# Mutating a minibinder against C-factor

The target is C-factor, from Chlorophyta.

Target sequence: MSAITQKTVVVVGGSRGIGAEFVRQFAQKGNRVIAACRQPSQANEVQGLENVTLTQLDVSSPQSVEQWAGEVQKLASHFDYVINNAGIYGRRVGLSDVTYDDMLATFVTNCVGPLLVVQQLHKRGLLGGTSPSVVANVTSKVGSVEDNRSGGGYAYRSSKAALNIVNKSLSIDLAPDNVVCTLLHPGYVRTDMTGGAGLIDKQTSVAGLIGVLEDGAAGTRELQGTWHDYKREVVPW

Starting binder: MWKEKLERMTDDELFFEYMWLYASLYGGGENLDDTYKLSDEELNRMLASFYGDESADSDEVLEYLRDKLAQ

The predicted pose of the binder on its target:
């Protein structure tokens, strides 16, 4: 297992919860971290951390993604890791109450945004090339077609399933450019969002997910186009 | 009726239910601005639609989920 250290890491959705824990643990390992969130001035969980730069990004806005990519290009010439963690749950509605606007908003944030982040960084030569890059898209097991037992969740489930297939295409198309694209599922994590309920604390989940990435760096785990959880188990599509 | 539907869910599906319901009641999400707090009345109408059960109440569903997930 190779430790991830002395790397440049981007965490999109890094202001709180799982995202902030990624920022904290990567920084504690001696990496330079660029954390992106909608309101950096309110990112209290990561304020004051050494080697962390807070930046503004709204993944639901193509203009924000483009502007942000131009700004972070001034901060570094290469990103070794990009963690796409930002997302929303959308509204939970029965079939007769599904709305166009909720479906679209959820899809844009959870799928289009992460794709445009990768697109904009890649266009600027910030990913891959002579040094490898890893893009890790944080998804959810409820986006698995095979694991869907209860139905419903049209906006969230479809948005994460879409992210999963987008990641697969990216993994194929960017492999020649020395870019690995993988999917991570953090499990059921205790965060502010869950009100303290959960099977595992965020420290253990994020340590496991960084461990998956470290296995990839060591050559002991195939990351390209695959889906892993914090226990290093493969998740079905 | 709503309890029966929840008892048929996988653990991952139950956790999604909890995370979504909690965010809807109290505000929050993975991003500070992306999930809105909903009024109790609006949320209860949505839950009645989801479960096909007019007795579905957001606080009762949340407490049931908390108890089930704490085991």
């Amino acid at each position: 297992m190779s430790a991830i250290t002395q790397k440049t890491v981007v965490v999109v959705g890094g202001s709180r919860g799982i995202g902030a824990e990624f920022v904290r643990q990567f920084a504690q390992k001696g990496n330079r971290v660029i954390a992106a969130c909608r309101q950096p001035s309110q990112a209290n969980e990561v304020q004051g951390l050494e080697n962390v730069t807070l930046t503004q990004l709204d993944v639901s806005s193509p203009q924000s993604v483009e502007q942000w990519a131009g700004e972070v290009q001034k901060l570094a010439s290469h990103f070794d890791y990009v963690i796409n963690n930002a997302g929303i749950y959308g509204r939970r509605v029965g079939l007769s109450d599904v709305t166009y606007d909720d479906m679209l908003a959820t899809f844009v944030t959870n799928c289009v945004g992460p794709l445009l982040v990768v697109q904009q960084l890649h266009k600027r030569g910030l990913l891959g090339g002579t040094s490898p890059s890893v893009v890790a898209n944080v998804t959810s097991k409820v986006g698995s077609v095979e694991d869907n037992r209860s139905g419903g969740g049209y906006a969230y489930r479809s948005s994460k399933a879409a992210l999963n297939i987008v990641n697969k295409s990216l993994s194929i198309d960017l492999a020649p450019d020395n870019v690995v694209c993988t999917l991570l599922h953090p499990g059921y994590v205790r965060t502010d969002m869950t009100g303290g309920a959960g099977l595992i604390d965020k420290q253990t989940s994020v340590a496991g997910l960084i461990g998956v990435l470290e296995d990839g760096a060591a050559g002991t785990r195939e990351l390209q186009g695959t889906w892993h959880d914090y226990k290093r188990e493969v998740v079905p599509w | 009726m709503w309890k029966e539907k929840l008892e048929r869910m996988t653990d991952d599906e139950l956790f999604f239910e909890y995370m979504w319901l909690y965010a809807s009641l109290y505000g929050g999400g993975e991003n500070l601005d992306d999930t809105y707090k909903l009024s109790d009345e609006e949320l209860n109408r949505m839950l009645a639609s989801f479960y096909g059960d007019e007795s579905a109440d957001s606080d009762e569903v949340l407490e049931y989920l908390r108890d089930k997930l704490a085991q």

All structures and effects on binding described here are computed predictions, with nothing measured experimentally.

## 1. p.Met46Gln

In the binder's third helix, p.Met46Gln is predicted to be very helpful. Met46 rests against target Arg91. Glutamine keeps that contact, reaches target Val93 and hydrogen-bonds to the backbone of target Arg92, so its polar tip probably explains the gain. Binder Tyr18 and Tyr22 also pick up contacts around target Asp192. This candidate becomes the running best.

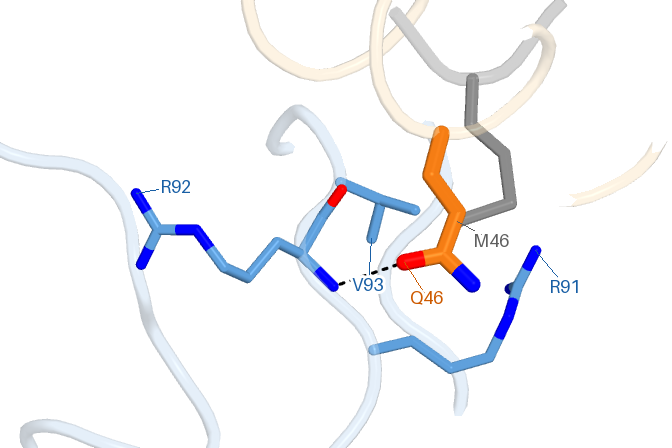
The p.Met46Gln site, with the old side chain in gray, the new one in orange and target Arg91, Arg92 and Val93 in blue. Throughout, dashed lines are the polar contacts of just the one model drawn; only those that persist from model to model count as bonds in the text.

## 2. p.Phe50Gln

One helical turn along, p.Phe50Gln is predicted to be harmless, scoring about level with the running best. Phenylalanine lies against target Arg92 and Val93, while glutamine gives up Val93 and adds a hydrogen bond to Arg92. The trade appears even, and Phe50 stays.

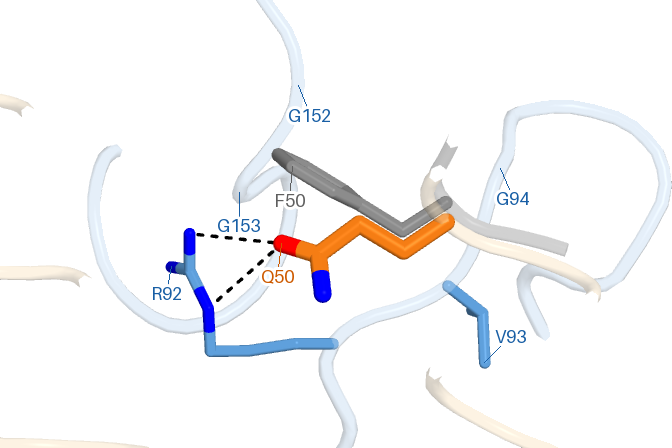
The p.Phe50Gln mutation beside target Arg92, Val93 and Gly152.

## 3. p.Asn31Ser and p.Ser49Leu

Pairing p.Asn31Ser in a loop with p.Ser49Leu in the third helix scores far below the running best. Asn31 hydrogen-bonds to the target backbone at Gly187 and Val189, and Ser49 bonds to target Gly94 and Asp97. The candidate cannot be placed reliably on the target, so its contacts are unknown and neither mutation can be singled out. Both are dropped.

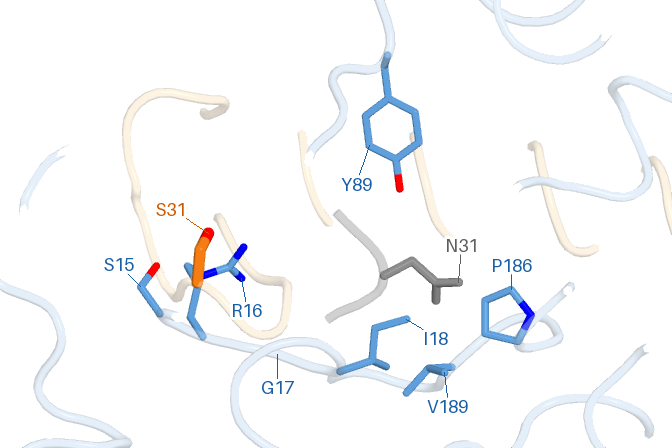
The p.Asn31Ser mutation, overlaid on the earlier design's pose, near target Arg16, Pro186 and Val189.

## 4. p.Phe50Tyr

With p.Phe50Tyr, the candidate roughly ties the running best. Tyrosine preserves the ring's packing against target Arg92 and Val93 and adds a hydrogen bond to Arg92. Elsewhere, binder Tyr18 and Gly28 lose hydrogen bonds, which may cancel any benefit. The mutation is not kept.

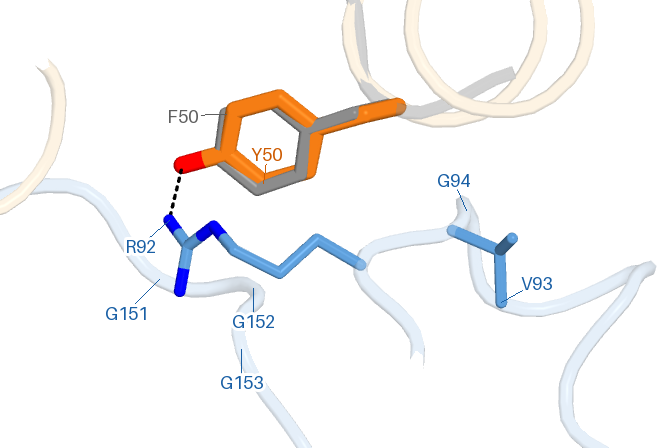
A view of p.Phe50Tyr with target Arg92, Val93 and Gly152.

## 5. p.Arg8Ser and p.Thr10Asp

Together, p.Arg8Ser in the first helix and p.Thr10Asp in the following loop are predicted to be very harmful. Arg8 only grazes target Arg149, and serine finds no lasting partner. Asp10 replaces threonine's packing against Arg149 with a salt bridge, but sits near the negatively charged target Asp147. The binder also shifts position. Repulsion may contribute, though the mutations' effects cannot be separated, and neither is kept.

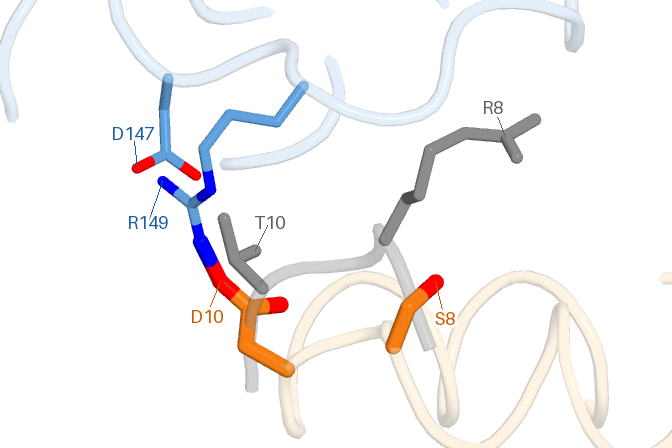
The p.Arg8Ser and p.Thr10Asp mutations with target Asp147 and Arg149.

## 6. p.Asp12Leu

In the second helix, p.Asp12Leu scores below the running best. Leucine still touches target Lys141 and Tyr188 but lacks aspartate's salt bridge to Lys141. A bulkier, nonpolar side chain may be poorly suited to these charged surroundings. The running best is unchanged.

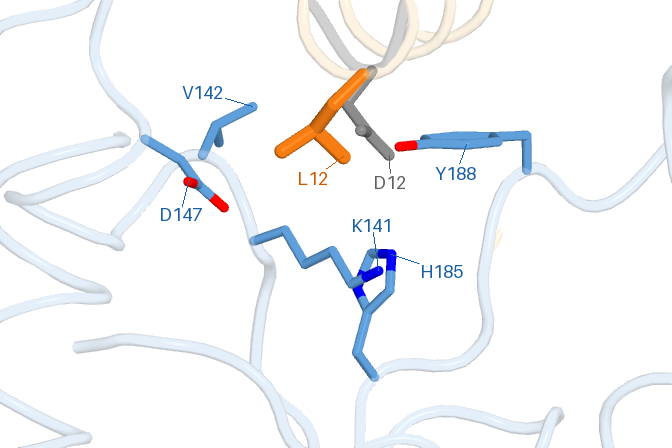
The p.Asp12Leu mutation among target Lys141, Asp147 and Tyr188.

## 7. p.Asp12Ser and p.Phe15Glu

The second-helix pair p.Asp12Ser and p.Phe15Glu is predicted to be helpful. Ser12 stays against target Lys141 without the salt bridge. Glu15 retains phenylalanine's contacts with target Tyr188 and Leu199 but not those with Ala197 and Gly198. Binder Thr10 gains a hydrogen bond to target Asp147, while binder Tyr18 loses one to target Asp192. These mixed changes do not clearly explain the gain. Both mutations enter the running best.

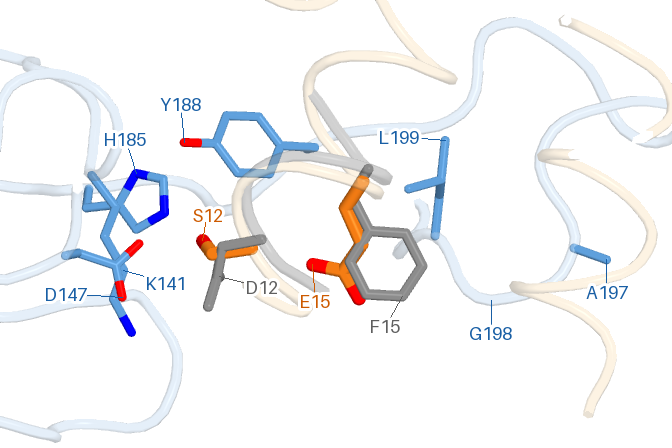
The p.Asp12Ser and p.Phe15Glu mutations with target Lys141, Asp147, Tyr188 and Leu199.

## 8. p.Phe16Glu

At the neighboring position, p.Phe16Glu is predicted to be harmful. Phe16 nestles among target Tyr89, Arg92, Val142, Tyr156 and Tyr188. Glutamate hydrogen-bonds to target Tyr89 and Ser140 but loses touch with Arg92 and Tyr188. The new bonds probably cannot repay the cost of putting a charge in this largely aromatic pocket, and Phe16 stays.

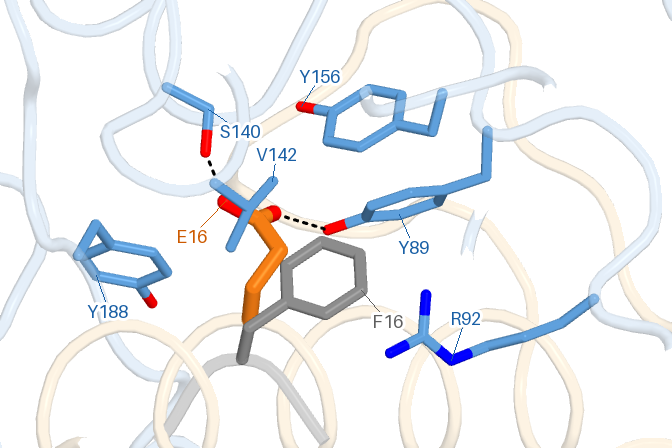
The p.Phe16Glu mutation amid target Tyr89, Ser140, Val142 and Tyr156.

## 9. p.Phe16Ala

The p.Phe16Ala candidate scores far below the running best and is set aside. Of the ring's contacts, only a faint brush with target Val142 survives. Alanine is nonpolar yet suffers a larger setback than glutamate, which suggests that filling this pocket matters.

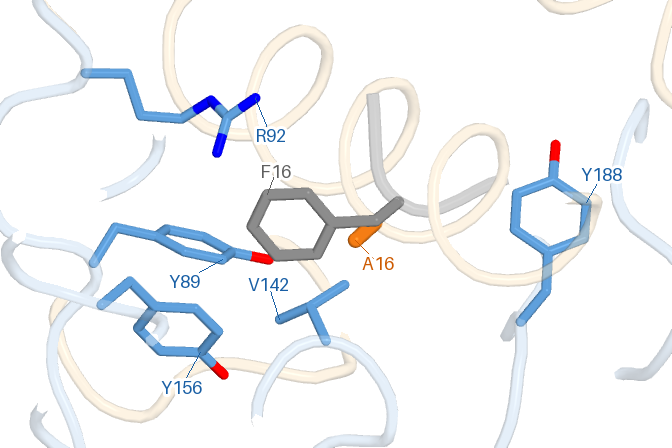
A view of p.Phe16Ala with target Tyr89, Val142, Tyr156 and Tyr188.

## 10. p.Ser12Asp

Restoring aspartate through p.Ser12Asp is predicted to be harmless, with essentially no change. The salt bridge to target Lys141 returns and a hydrogen bond to target Tyr188 forms. However, the charge lies near target Asp147, with which binder Thr10 loses contact. Ser12 stays. Since either residue serves here, the gain in candidate 7 most likely comes from p.Phe15Glu.

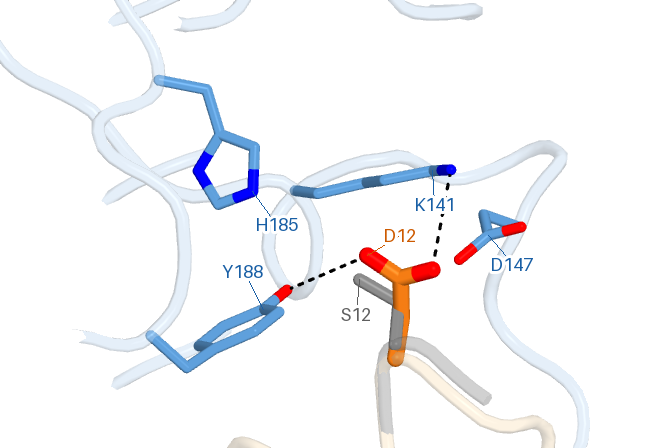
The p.Ser12Asp mutation beside target Lys141, Asp147 and Tyr188.

## 11. p.Ser49Phe

Back in the third helix, p.Ser49Phe is predicted to be very harmful. Serine sits against target Val93 and hydrogen-bonds to target Asp97 and the Gly94 backbone. Phenylalanine merely leans on Asp97, and even the bond between the backbones disappears, suggesting that the ring blocks a close approach. The mutation is rejected.

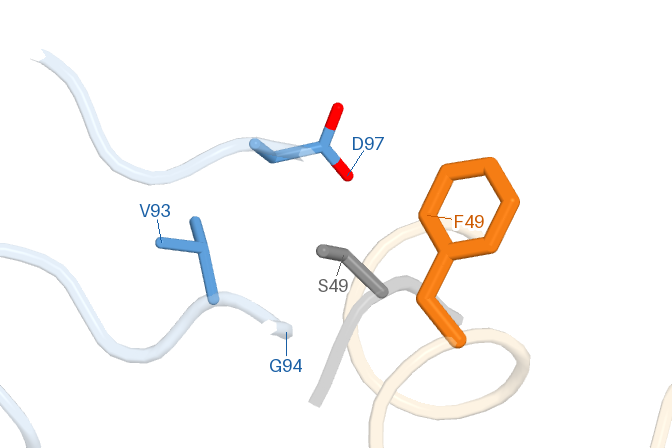
The p.Ser49Phe mutation with target Val93, Gly94 and Asp97.

## 12. p.Glu30Asp

Shortening a loop side chain with p.Glu30Asp scores below the running best. Glu30 forms salt bridges with target Arg16 and Lys202, touches target Gly17, Val189 and Thr191, and shares a backbone hydrogen bond with target Ile18. Aspartate only skims target Arg16 and Tyr89. The charge is the same, so reach is the likely issue. Glu30 remains.

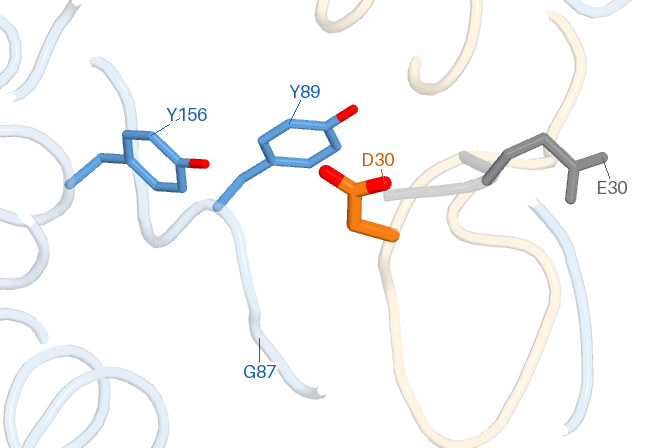
The p.Glu30Asp mutation, with the old binder overlaid on the new pose, near target Gly87, Tyr89 and Tyr156.

## 13. p.Glu13Asn

The second-helix mutation p.Glu13Asn scores far below the running best. Glu13 hydrogen-bonds to the target backbone at Arg149 and Ser150 and forms a salt bridge with target Arg157. Asparagine still bonds to Ser150 and Arg157, but the backbone bonds and charge pairing are gone. This target loop seems to need glutamate's length, charge or both, and Glu13 stays.

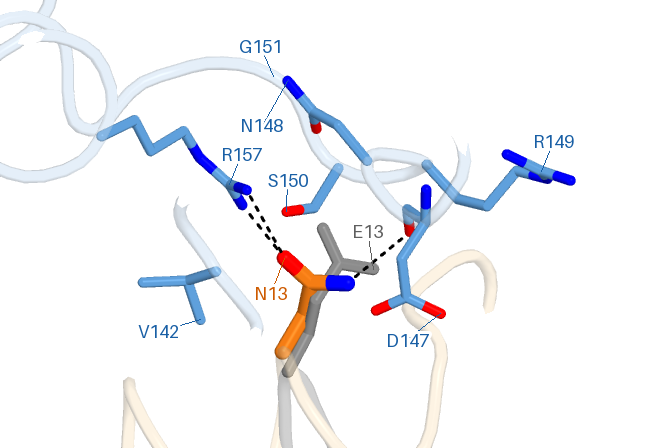
A view of p.Glu13Asn with target Arg149, Ser150 and Arg157.

## 14. p.Met19Glu

Further along that helix, p.Met19Glu scores above the running best. Methionine lies against target Tyr89 and Tyr188, whereas glutamate hydrogen-bonds to Tyr89. Binder Asp33 also gains contacts with target Ser15 and Arg16. Tyrosine offers a hydroxyl as well as a ring, and this position may be better placed for a polar interaction. The mutation is carried forward.

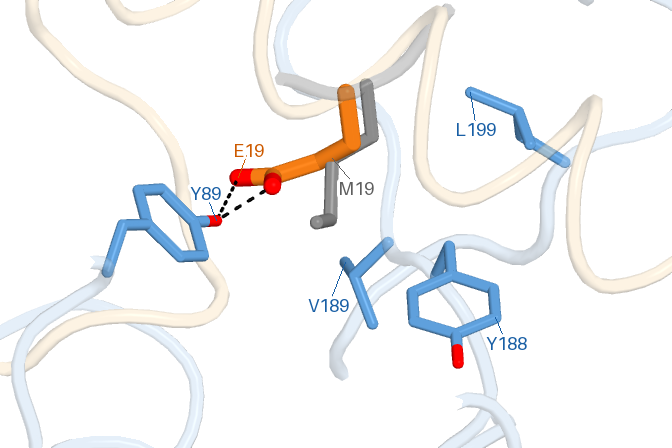
The p.Met19Glu mutation beside target Tyr89 and Tyr188.

## 15. p.Glu30Asp

Tried with Glu19 now in place, p.Glu30Asp is again predicted to be harmful. This time aspartate holds most of glutamate's contacts and forms a salt bridge with target Arg16, but loses the one with target Lys202. Both Asp30 candidates lack that bridge, supporting the idea that length matters. Glu30 is retained.

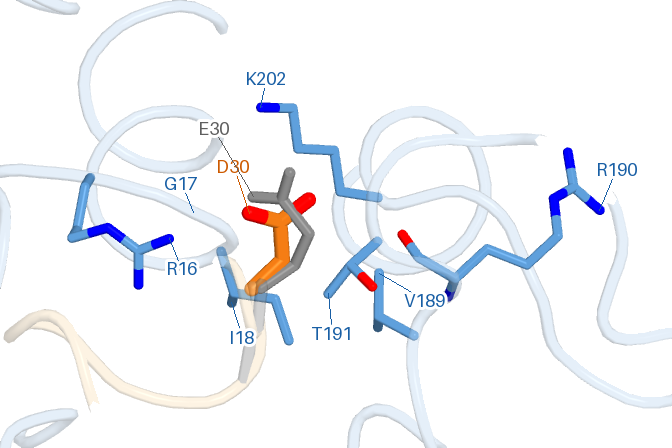
The p.Glu30Asp mutation among target Arg16, Ile18, Val189 and Lys202.

## 16. p.Ser49Met

The p.Ser49Met candidate scores below the running best and is not adopted. Methionine touches target Val93 and Asp97 but forfeits serine's hydrogen bonds to target Gly94 and Asp97. Its flexibility may explain why it costs less than phenylalanine.

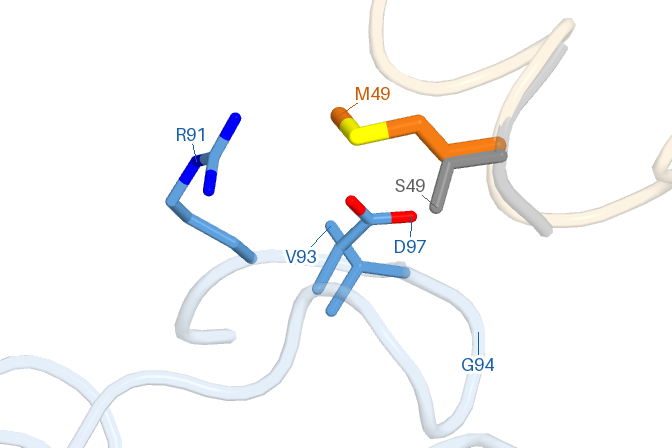
A view of p.Ser49Met with target Val93, Gly94 and Asp97.

## The best design and what the target favors

Candidate 14 is the overall best and scores far above the starting binder. It carries p.Asp12Ser, p.Phe15Glu, p.Met19Glu and p.Met46Gln.

Final binder: MWKEKLERMTDSELEFEYEWLYASLYGGGENLDDTYKLSDEELNRQLASFYGDESADSDEVLEYLRDKLAQ

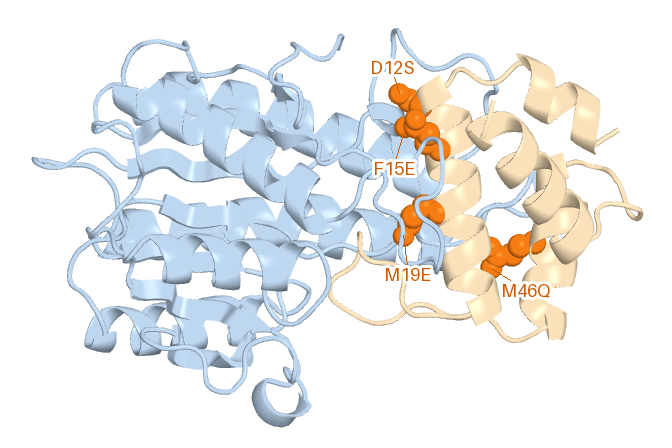
The final complex, with the target in pale blue, the binder in pale orange and side chains that differ from the start as orange spheres.

The predictions favor an interface carried by binder Glu13, Phe16, Glu30 and Ser49. Position 16 calls for a large aromatic side chain to fill the target's tyrosine-lined pocket. Positions 13 and 30 prefer long acidic side chains that reach target Arg157 and Lys202, respectively. Position 49 suits a small hydrogen-bonding residue close to target Gly94 and Asp97.

Around these anchors, hydrogen-bonding Gln46 and Glu19 are favored over methionine, and glutamate appears preferable to phenylalanine at binder position 15. Position 12 accepts serine or aspartate, and position 50 accepts phenylalanine, tyrosine or glutamine.

The predictions argue against shrinking or charging position 16, shortening 13 or 30, and placing bulky nonpolar residues at 12 or 49. The paired mutations at 8 and 10, and at 31 and 49, are also disfavored.